The target is an Actinomycetes protein of the nucleotidyl transferase AbiEii/AbiGii toxin family, and the sequence used here may be a single domain of it. The binder is an antibody Fv, with residues numbered sequentially along each chain.

Target sequence: MARTRTPRQALGEHFAEKLHALTRDYGDWPNTRVKDLVDLVLLIENGLAPDGELVDVCRHVFTVRATHALPEEIPDLPPRWDIDYPTQAQGLTNVPADLSSALGFVRDFWQRTIACDHGGRERH

Starting design: VH: EVQLVESGGGLVQPGGSLRLSCAASGLTISRYGMRWVRQAPGKGLEWVSLINKKGTIHYADSVKGRFIISRHNSKNILYLQMNSLRAEDTAVYFCARDKGESVYGVWGQGTAVTVSA VL: DIQLTQSPSFLSASVGDRVTITCRASQGILDDLAWYQQKPGRAPKLLIYAADNLESGVPSRFSGSGSGTVFTLTISSLQPEDFATYYCQQAYNAAGTFGQGTKLEIK

A model of the two together, with the target as the first chain:
């Protein structure tokens, strides 16, 4: 019998799935996951903590998905998103709605989060 | 312009071995996830194995421990070493390139494997 | 393992009909679902990816929809060349497994 996830676990899983979608290699197709960047900004603005628990949830999601490794750094996003992101973020986020501000905000959060990484260490 | 050509299929007795090859042209296999998919006569498609562009390998449970996927990057050839073959391994074997991660974009023509006493 | 179950397994329809094929996943897979067409003796051909995106060169009479666990492929006006077997395929994890297939016969 599966237990109901806590609200915090659900938020962490949402972040991990959005991060996965944002950083996935779409091969011959353009990355069109602009809304996932908006959602990442919103999750952080609404209080998601940059901690070791979030790293563990992200590592689990990426392990289950098994499509690519958990990123050490969020890569540059398509230049076209300079237009697409503000259109989708308008009126939704406190962070300025330009791509550069949004990406910087999420990158800073991710760097602080992975600095808490315990995935390569055994717990005692 | 992009082409995958399988070879090495044939008739083999149960317990035997075969090595399938997939020669690629018009693409560099090390830049993509590469896969084997099989189709038994009159049956559906069954994923067999993946080697991703980072070299991570996955197998279907039905072949794990018996089949070995590998690639030779400079020759641009994907391989499937099939050991301890069983009747249920009888199928046409396709190689395929991921078009986007986990989506099958480029397929070869297939090579037939028959496992029969 | 993610199982995909297609319905129906066999379908017979006339030229011009609207045809719908359903794929059901054993767990949520977001929109990570693709559809393929396979004609006898041929390799499969990608039709739809990410649930509802039409692959380049595929006729616009093909469309996909759904998210989570239930997905559909629709052919809006069946043509004689659409006689084939159709497969769904999950792109949620690295396994990239297939449904059992739906054989479409044209009356």

The site on the target includes a loop running from Arg24 to Trp29, nearby Arg33, the helical residues Glu17, Val64 and Arg65, and the loop residues Ala66 and Thr67. Every structure and binding effect described here is predicted by computation, not measured. Each variant is compared with the working design, the best one up to that point.

## Light-chain 30 and 94

Light-chain Leu30→Gly in CDR-L1 comes together with Ala94→Pro in CDR-L3, and predicted affinity falls. Beforehand, Leu30 rests against the target's Glu17, while Ala94 touches the target's Ala66 and shares a backbone hydrogen bond with its Arg65. Glycine removes a packing side chain, and proline restricts the backbone and lacks an amide hydrogen. Either could hurt, but the variant cannot be placed reliably on the target, so the cause stays open. The starting design is kept.

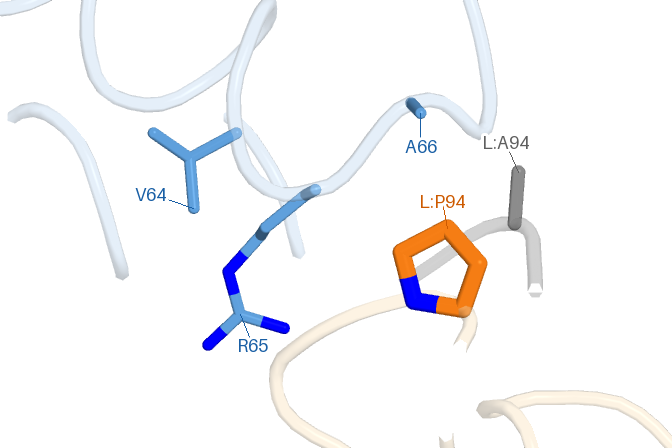
Light-chain Ala94→Pro, with the old side chain in gray, the new one in orange and the target's Val64, Arg65 and Ala66 in blue. The close-ups each come from a single predicted structure, whose polar contacts are dashed; the text goes by what most predictions agree on, which may be fewer bonds.

## Heavy-chain 101

With heavy-chain Glu101→Gln in CDR-H3, predicted affinity rises sharply. The glutamate touches the target's Thr67 but sits close to the like charge of Asp25. Glutamine keeps the hydrogen bonds to the backbone of target Arg24 and Asp25, and now packs against Arg24 and Tyr26 instead of Thr67. A neutral side chain of similar size probably relieves the repulsion while fitting the loop better. Gln101 joins the working design.

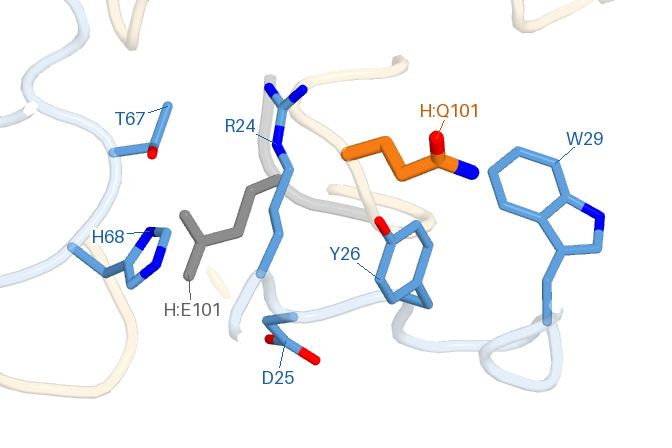
Heavy-chain Glu101→Gln among the target's Arg24, Asp25, Tyr26 and Thr67.

## Light-chain 49 and 93

Pairing light-chain Tyr49→Phe in the framework with Asn93→Leu in CDR-L3 raises predicted affinity. Either ring at position 49 lies against the target's Trp29. Asn93 contacts the target's Arg65, and leucine extends that contact to Val64, a natural partner for a nonpolar side chain. Nearby, light-chain Tyr92 gains packing with target Glu17, and Ala94 with target Thr67. The contacts suggest that leucine is responsible, though this variant alone cannot separate the substitutions. Both are carried forward.

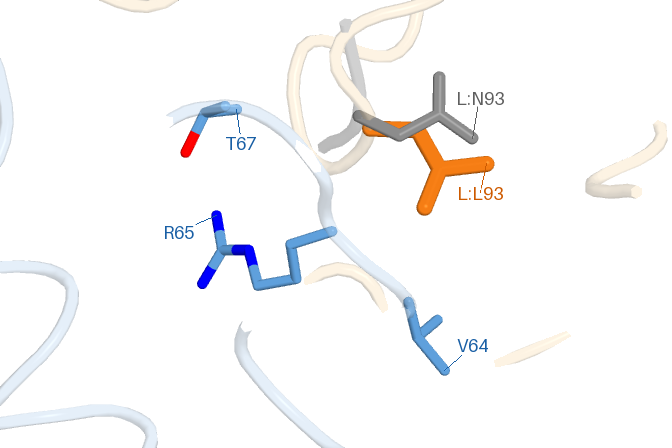
Light-chain Asn93→Leu beside the target's Val64, Arg65 and Thr67.

## Light-chain 93

Light-chain Leu93→Ile leaves predicted affinity about level. Isoleucine covers the target's Val64 and Arg65 as leucine does, although light-chain Tyr92 no longer packs against target Glu17. The patch seems to accept either nonpolar shape, and Leu93 stays.

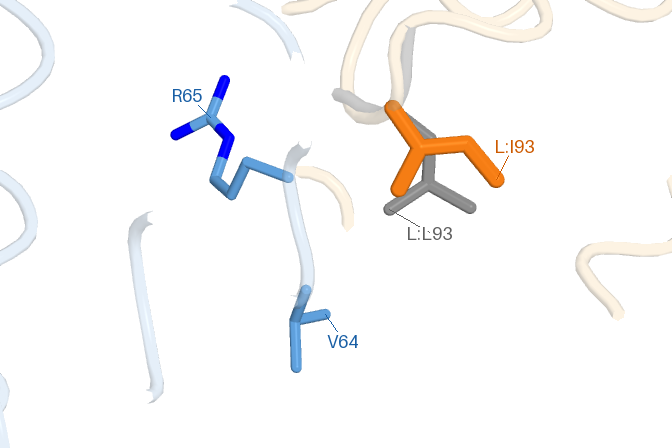
Light-chain Leu93→Ile against the target's Val64 and Arg65.

## Heavy-chain 102

Heavy-chain Ser102→Glu in CDR-H3 brings a rise in predicted affinity. Serine hydrogen-bonds to the target's Arg24, whereas glutamate forms a salt bridge with it and also reaches Thr67. The charge that seems unwelcome at position 101, beside a target aspartate, appears useful one residue along, where it faces an arginine. The working design takes on Glu102.

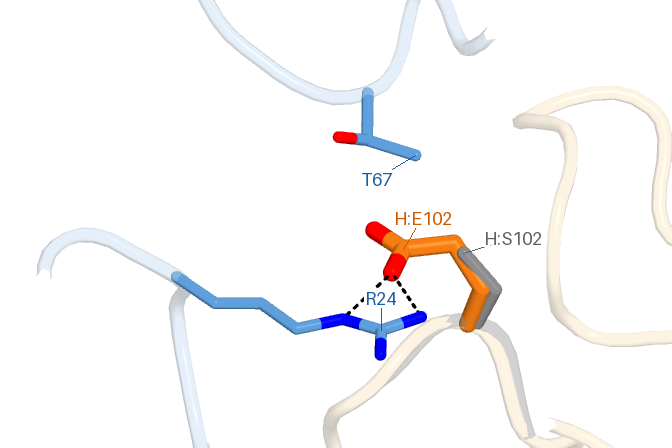
Heavy-chain Ser102→Glu with the target's Arg24 and Thr67.

## Light-chain 92

Predicted affinity falls steeply with light-chain Tyr92→Gly in CDR-L3. The backbone hydrogen bond with the target's Arg65 survives, but the tyrosine's packing against that arginine is gone. The ring probably supplies important contact surface, and glycine may also loosen the loop. Tyr92 is retained.

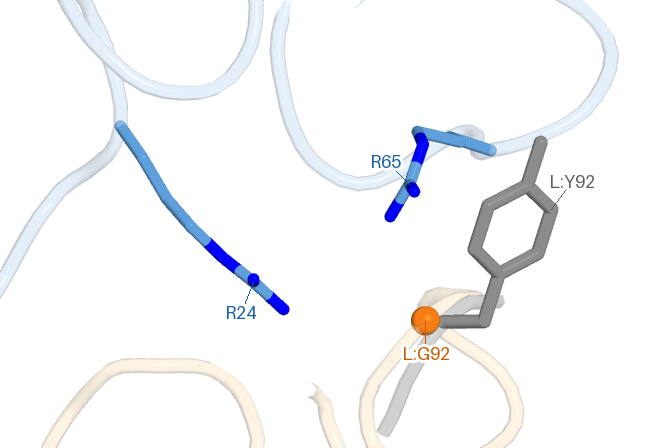
Light-chain Tyr92→Gly near the target's Arg24 and Arg65.

## Heavy-chain 100 and light-chain 32

Heavy-chain Gly100→Met in CDR-H3 is combined with light-chain Asp32→Ala in CDR-L1, and predicted affinity falls a long way. Gly100 only grazes the target's Asp25, Tyr26, Gly27 and Trp29, while Asp32 forms salt bridges with its Arg24 and Arg65. Methionine might crowd the target loop, and alanine cannot pair with the arginines. With no dependable model of this complex, neither explanation can be checked. Neither substitution is kept.

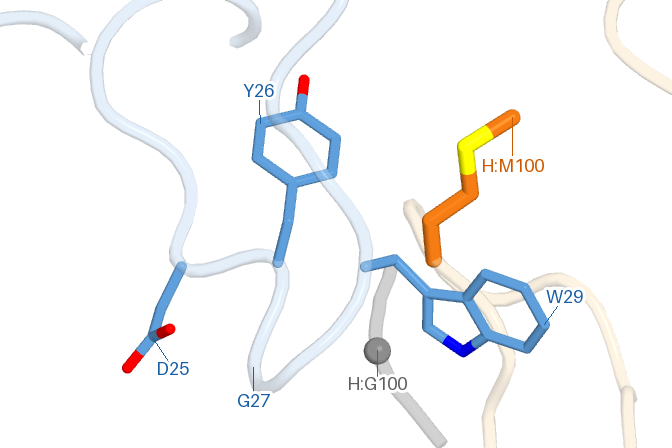
Heavy-chain Gly100→Met by the target's Asp25, Tyr26, Gly27 and Trp29.

## Heavy-chain 102 again

Heavy-chain Glu102→Asn causes a large fall in predicted affinity. Shorter and uncharged, asparagine gives up the salt bridge and hardly reaches the target's Arg24 or Thr67. It does not even recover the hydrogen bond that serine made, which suggests that polarity is little help here unless it engages the arginine. Glu102 remains.

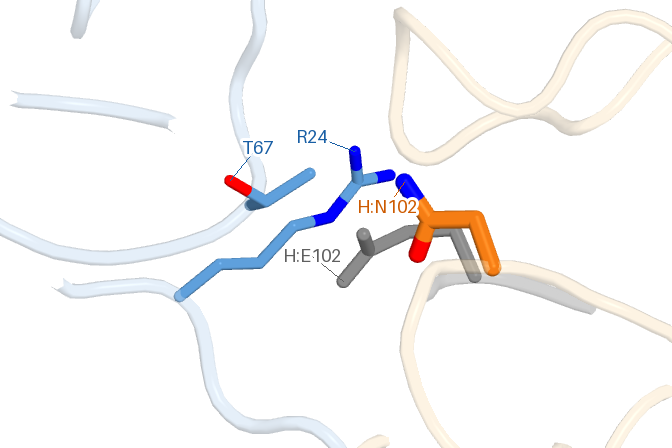
Heavy-chain Glu102→Asn facing the target's Arg24 and Thr67.

## Light-chain 93 and 94

When light-chain Leu93→Ile is joined by Ala94→Val, predicted affinity holds roughly steady. Ile93 again lies on the target's Val64 and Arg65. Like alanine, Val94 bonds backbone to backbone with Arg65 and touches Ala66 and Thr67. There seems to be room for the larger side chain, but it finds no new partner. The working design is unchanged.

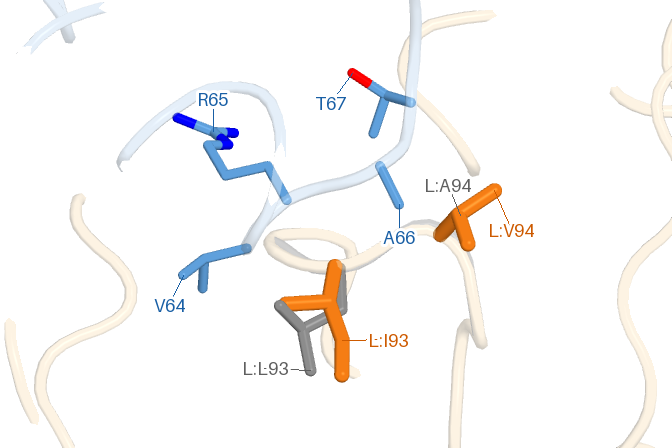
Light-chain Leu93→Ile and Ala94→Val along the target's Val64, Arg65, Ala66 and Thr67.

## Light-chain 32 and 49

Light-chain Asp32→Glu together with Phe49→Tyr lowers predicted affinity. Glutamate preserves the salt bridges to the target's Arg24 and Arg65, and tyrosine still meets Trp29, so the direct contacts do not explain the fall. Light-chain Leu30 does lose touch with target Glu17, perhaps because the longer acid shifts CDR-L1. The pair is set aside.

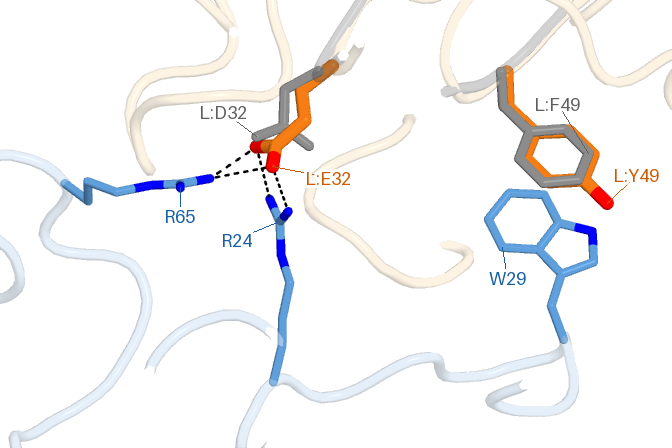
Light-chain Asp32→Glu and Phe49→Tyr with the target's Arg24, Trp29 and Arg65.

## Light-chain 32

On making light-chain Asp32→Val, predicted affinity falls heavily. Valine has little contact with the target's Arg24 and Arg65 and offers nothing to their positive charges. Because the substitution is made alone, it is good evidence that these salt bridges matter, and their loss may also account for some of the fall with Ala32. Asp32 stays.

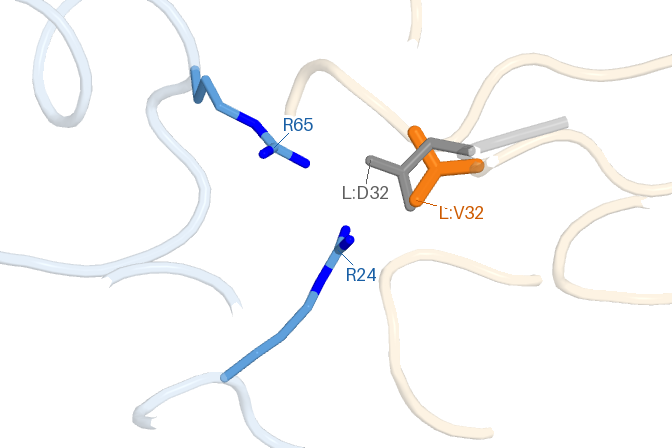
Light-chain Asp32→Val next to the target's Arg24 and Arg65.

## Light-chain 49

By itself, light-chain Phe49→Tyr makes little difference to predicted affinity. Both rings pack against the target's Trp29, and the hydroxyl appears unimportant. This points to Leu93 as the source of the earlier gain with Phe49, and to Glu32 as the source of the fall with Tyr49. Phe49 is kept.

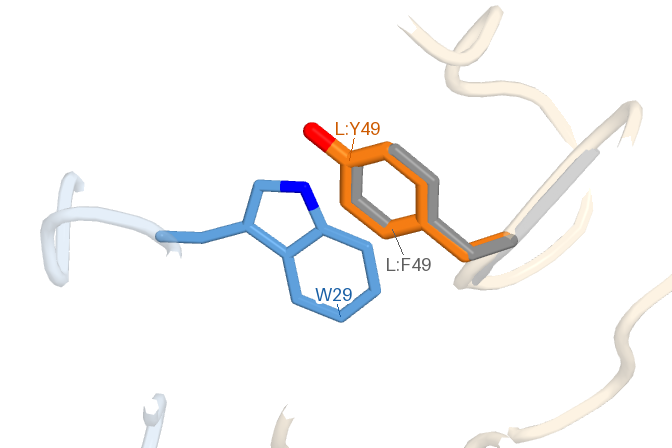
Light-chain Phe49→Tyr against the target's Trp29.

## Light-chain 49 again

Light-chain Phe49→Val gives much the same predicted affinity as the working design. Valine still contacts the target's Trp29, so an aromatic ring seems unnecessary, possibly because several other binder residues also surround that tryptophan. The working design continues with Phe49.

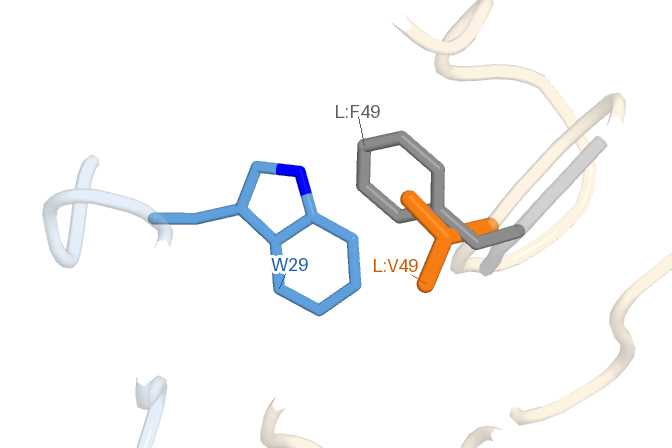
Light-chain Phe49→Val beside the target's Trp29.

## Heavy-chain 52 and 53

Heavy-chain Asn52→Met and Lys53→Asp are made together in CDR-H2, and predicted affinity falls markedly. Methionine packs against the target's Thr67, which asparagine only brushes. Position 53, however, loses its salt bridge with the target's Asp25 and keeps no consistent contact. Replacing a positive charge with a negative one near that aspartate is the likelier cause, though neither substitution is tested alone. Both are dropped.

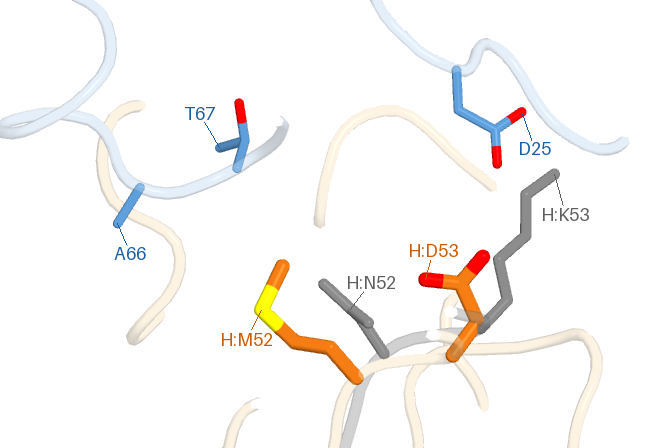
Heavy-chain Asn52→Met and Lys53→Asp near the target's Asp25, Ala66 and Thr67.

## The resulting design

The best design overall carries heavy-chain Glu101→Gln and Ser102→Glu with light-chain Tyr49→Phe and Asn93→Leu. Its predicted affinity is far above that of the starting design, and its interface is modelled with confidence.

Final design: VH: EVQLVESGGGLVQPGGSLRLSCAASGLTISRYGMRWVRQAPGKGLEWVSLINKKGTIHYADSVKGRFIISRHNSKNILYLQMNSLRAEDTAVYFCARDKGQEVYGVWGQGTAVTVSA VL: DIQLTQSPSFLSASVGDRVTITCRASQGILDDLAWYQQKPGRAPKLLIFAADNLESGVPSRFSGSGSGTVFTLTISSLQPEDFATYYCQQAYLAAGTFGQGTKLEIK

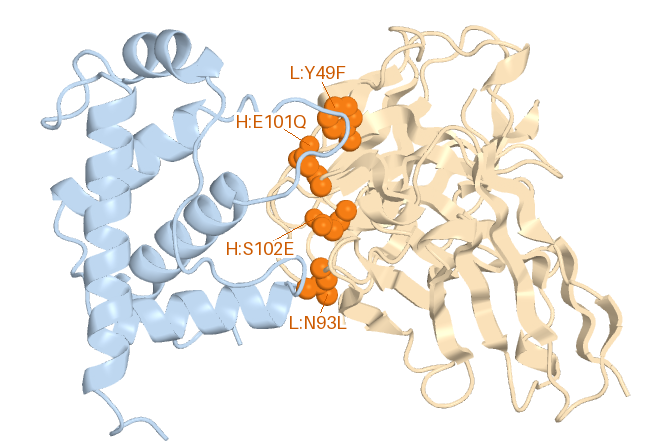
The whole final complex, with the target in pale blue, the binder in pale orange and the side chains that differ from the start as orange spheres.

## What the target asks of a binder

The predictions favor careful charge matching. The target's Arg24 and Arg65 are best met by aspartate at light-chain 32, with glutamate at heavy-chain 102 also engaging Arg24. Near the target's Asp25, they favor neutral glutamine at heavy-chain 101 and, less certainly, lysine at heavy-chain 53. Salt bridges from heavy-chain Arg97 and Lys99 to target Asp28, and from light-chain Asp31 to target Arg33, are present at both start and finish but go untested.

For packing, the predictions favor light-chain Tyr92 against the target's Arg65, and leucine or isoleucine at light-chain 93 over its Val64. Light-chain 49 accepts phenylalanine, tyrosine or valine, and light-chain 94 accepts alanine or valine.

They argue against acids near the target's Asp25, removing or lengthening the acid at light-chain 32, asparagine at heavy-chain 102 and glycine at light-chain 92. Light-chain Gly30 and Pro94 and heavy-chain Met100 and Met52 appear only in paired substitutions that lower predicted affinity, so their individual effects remain unknown.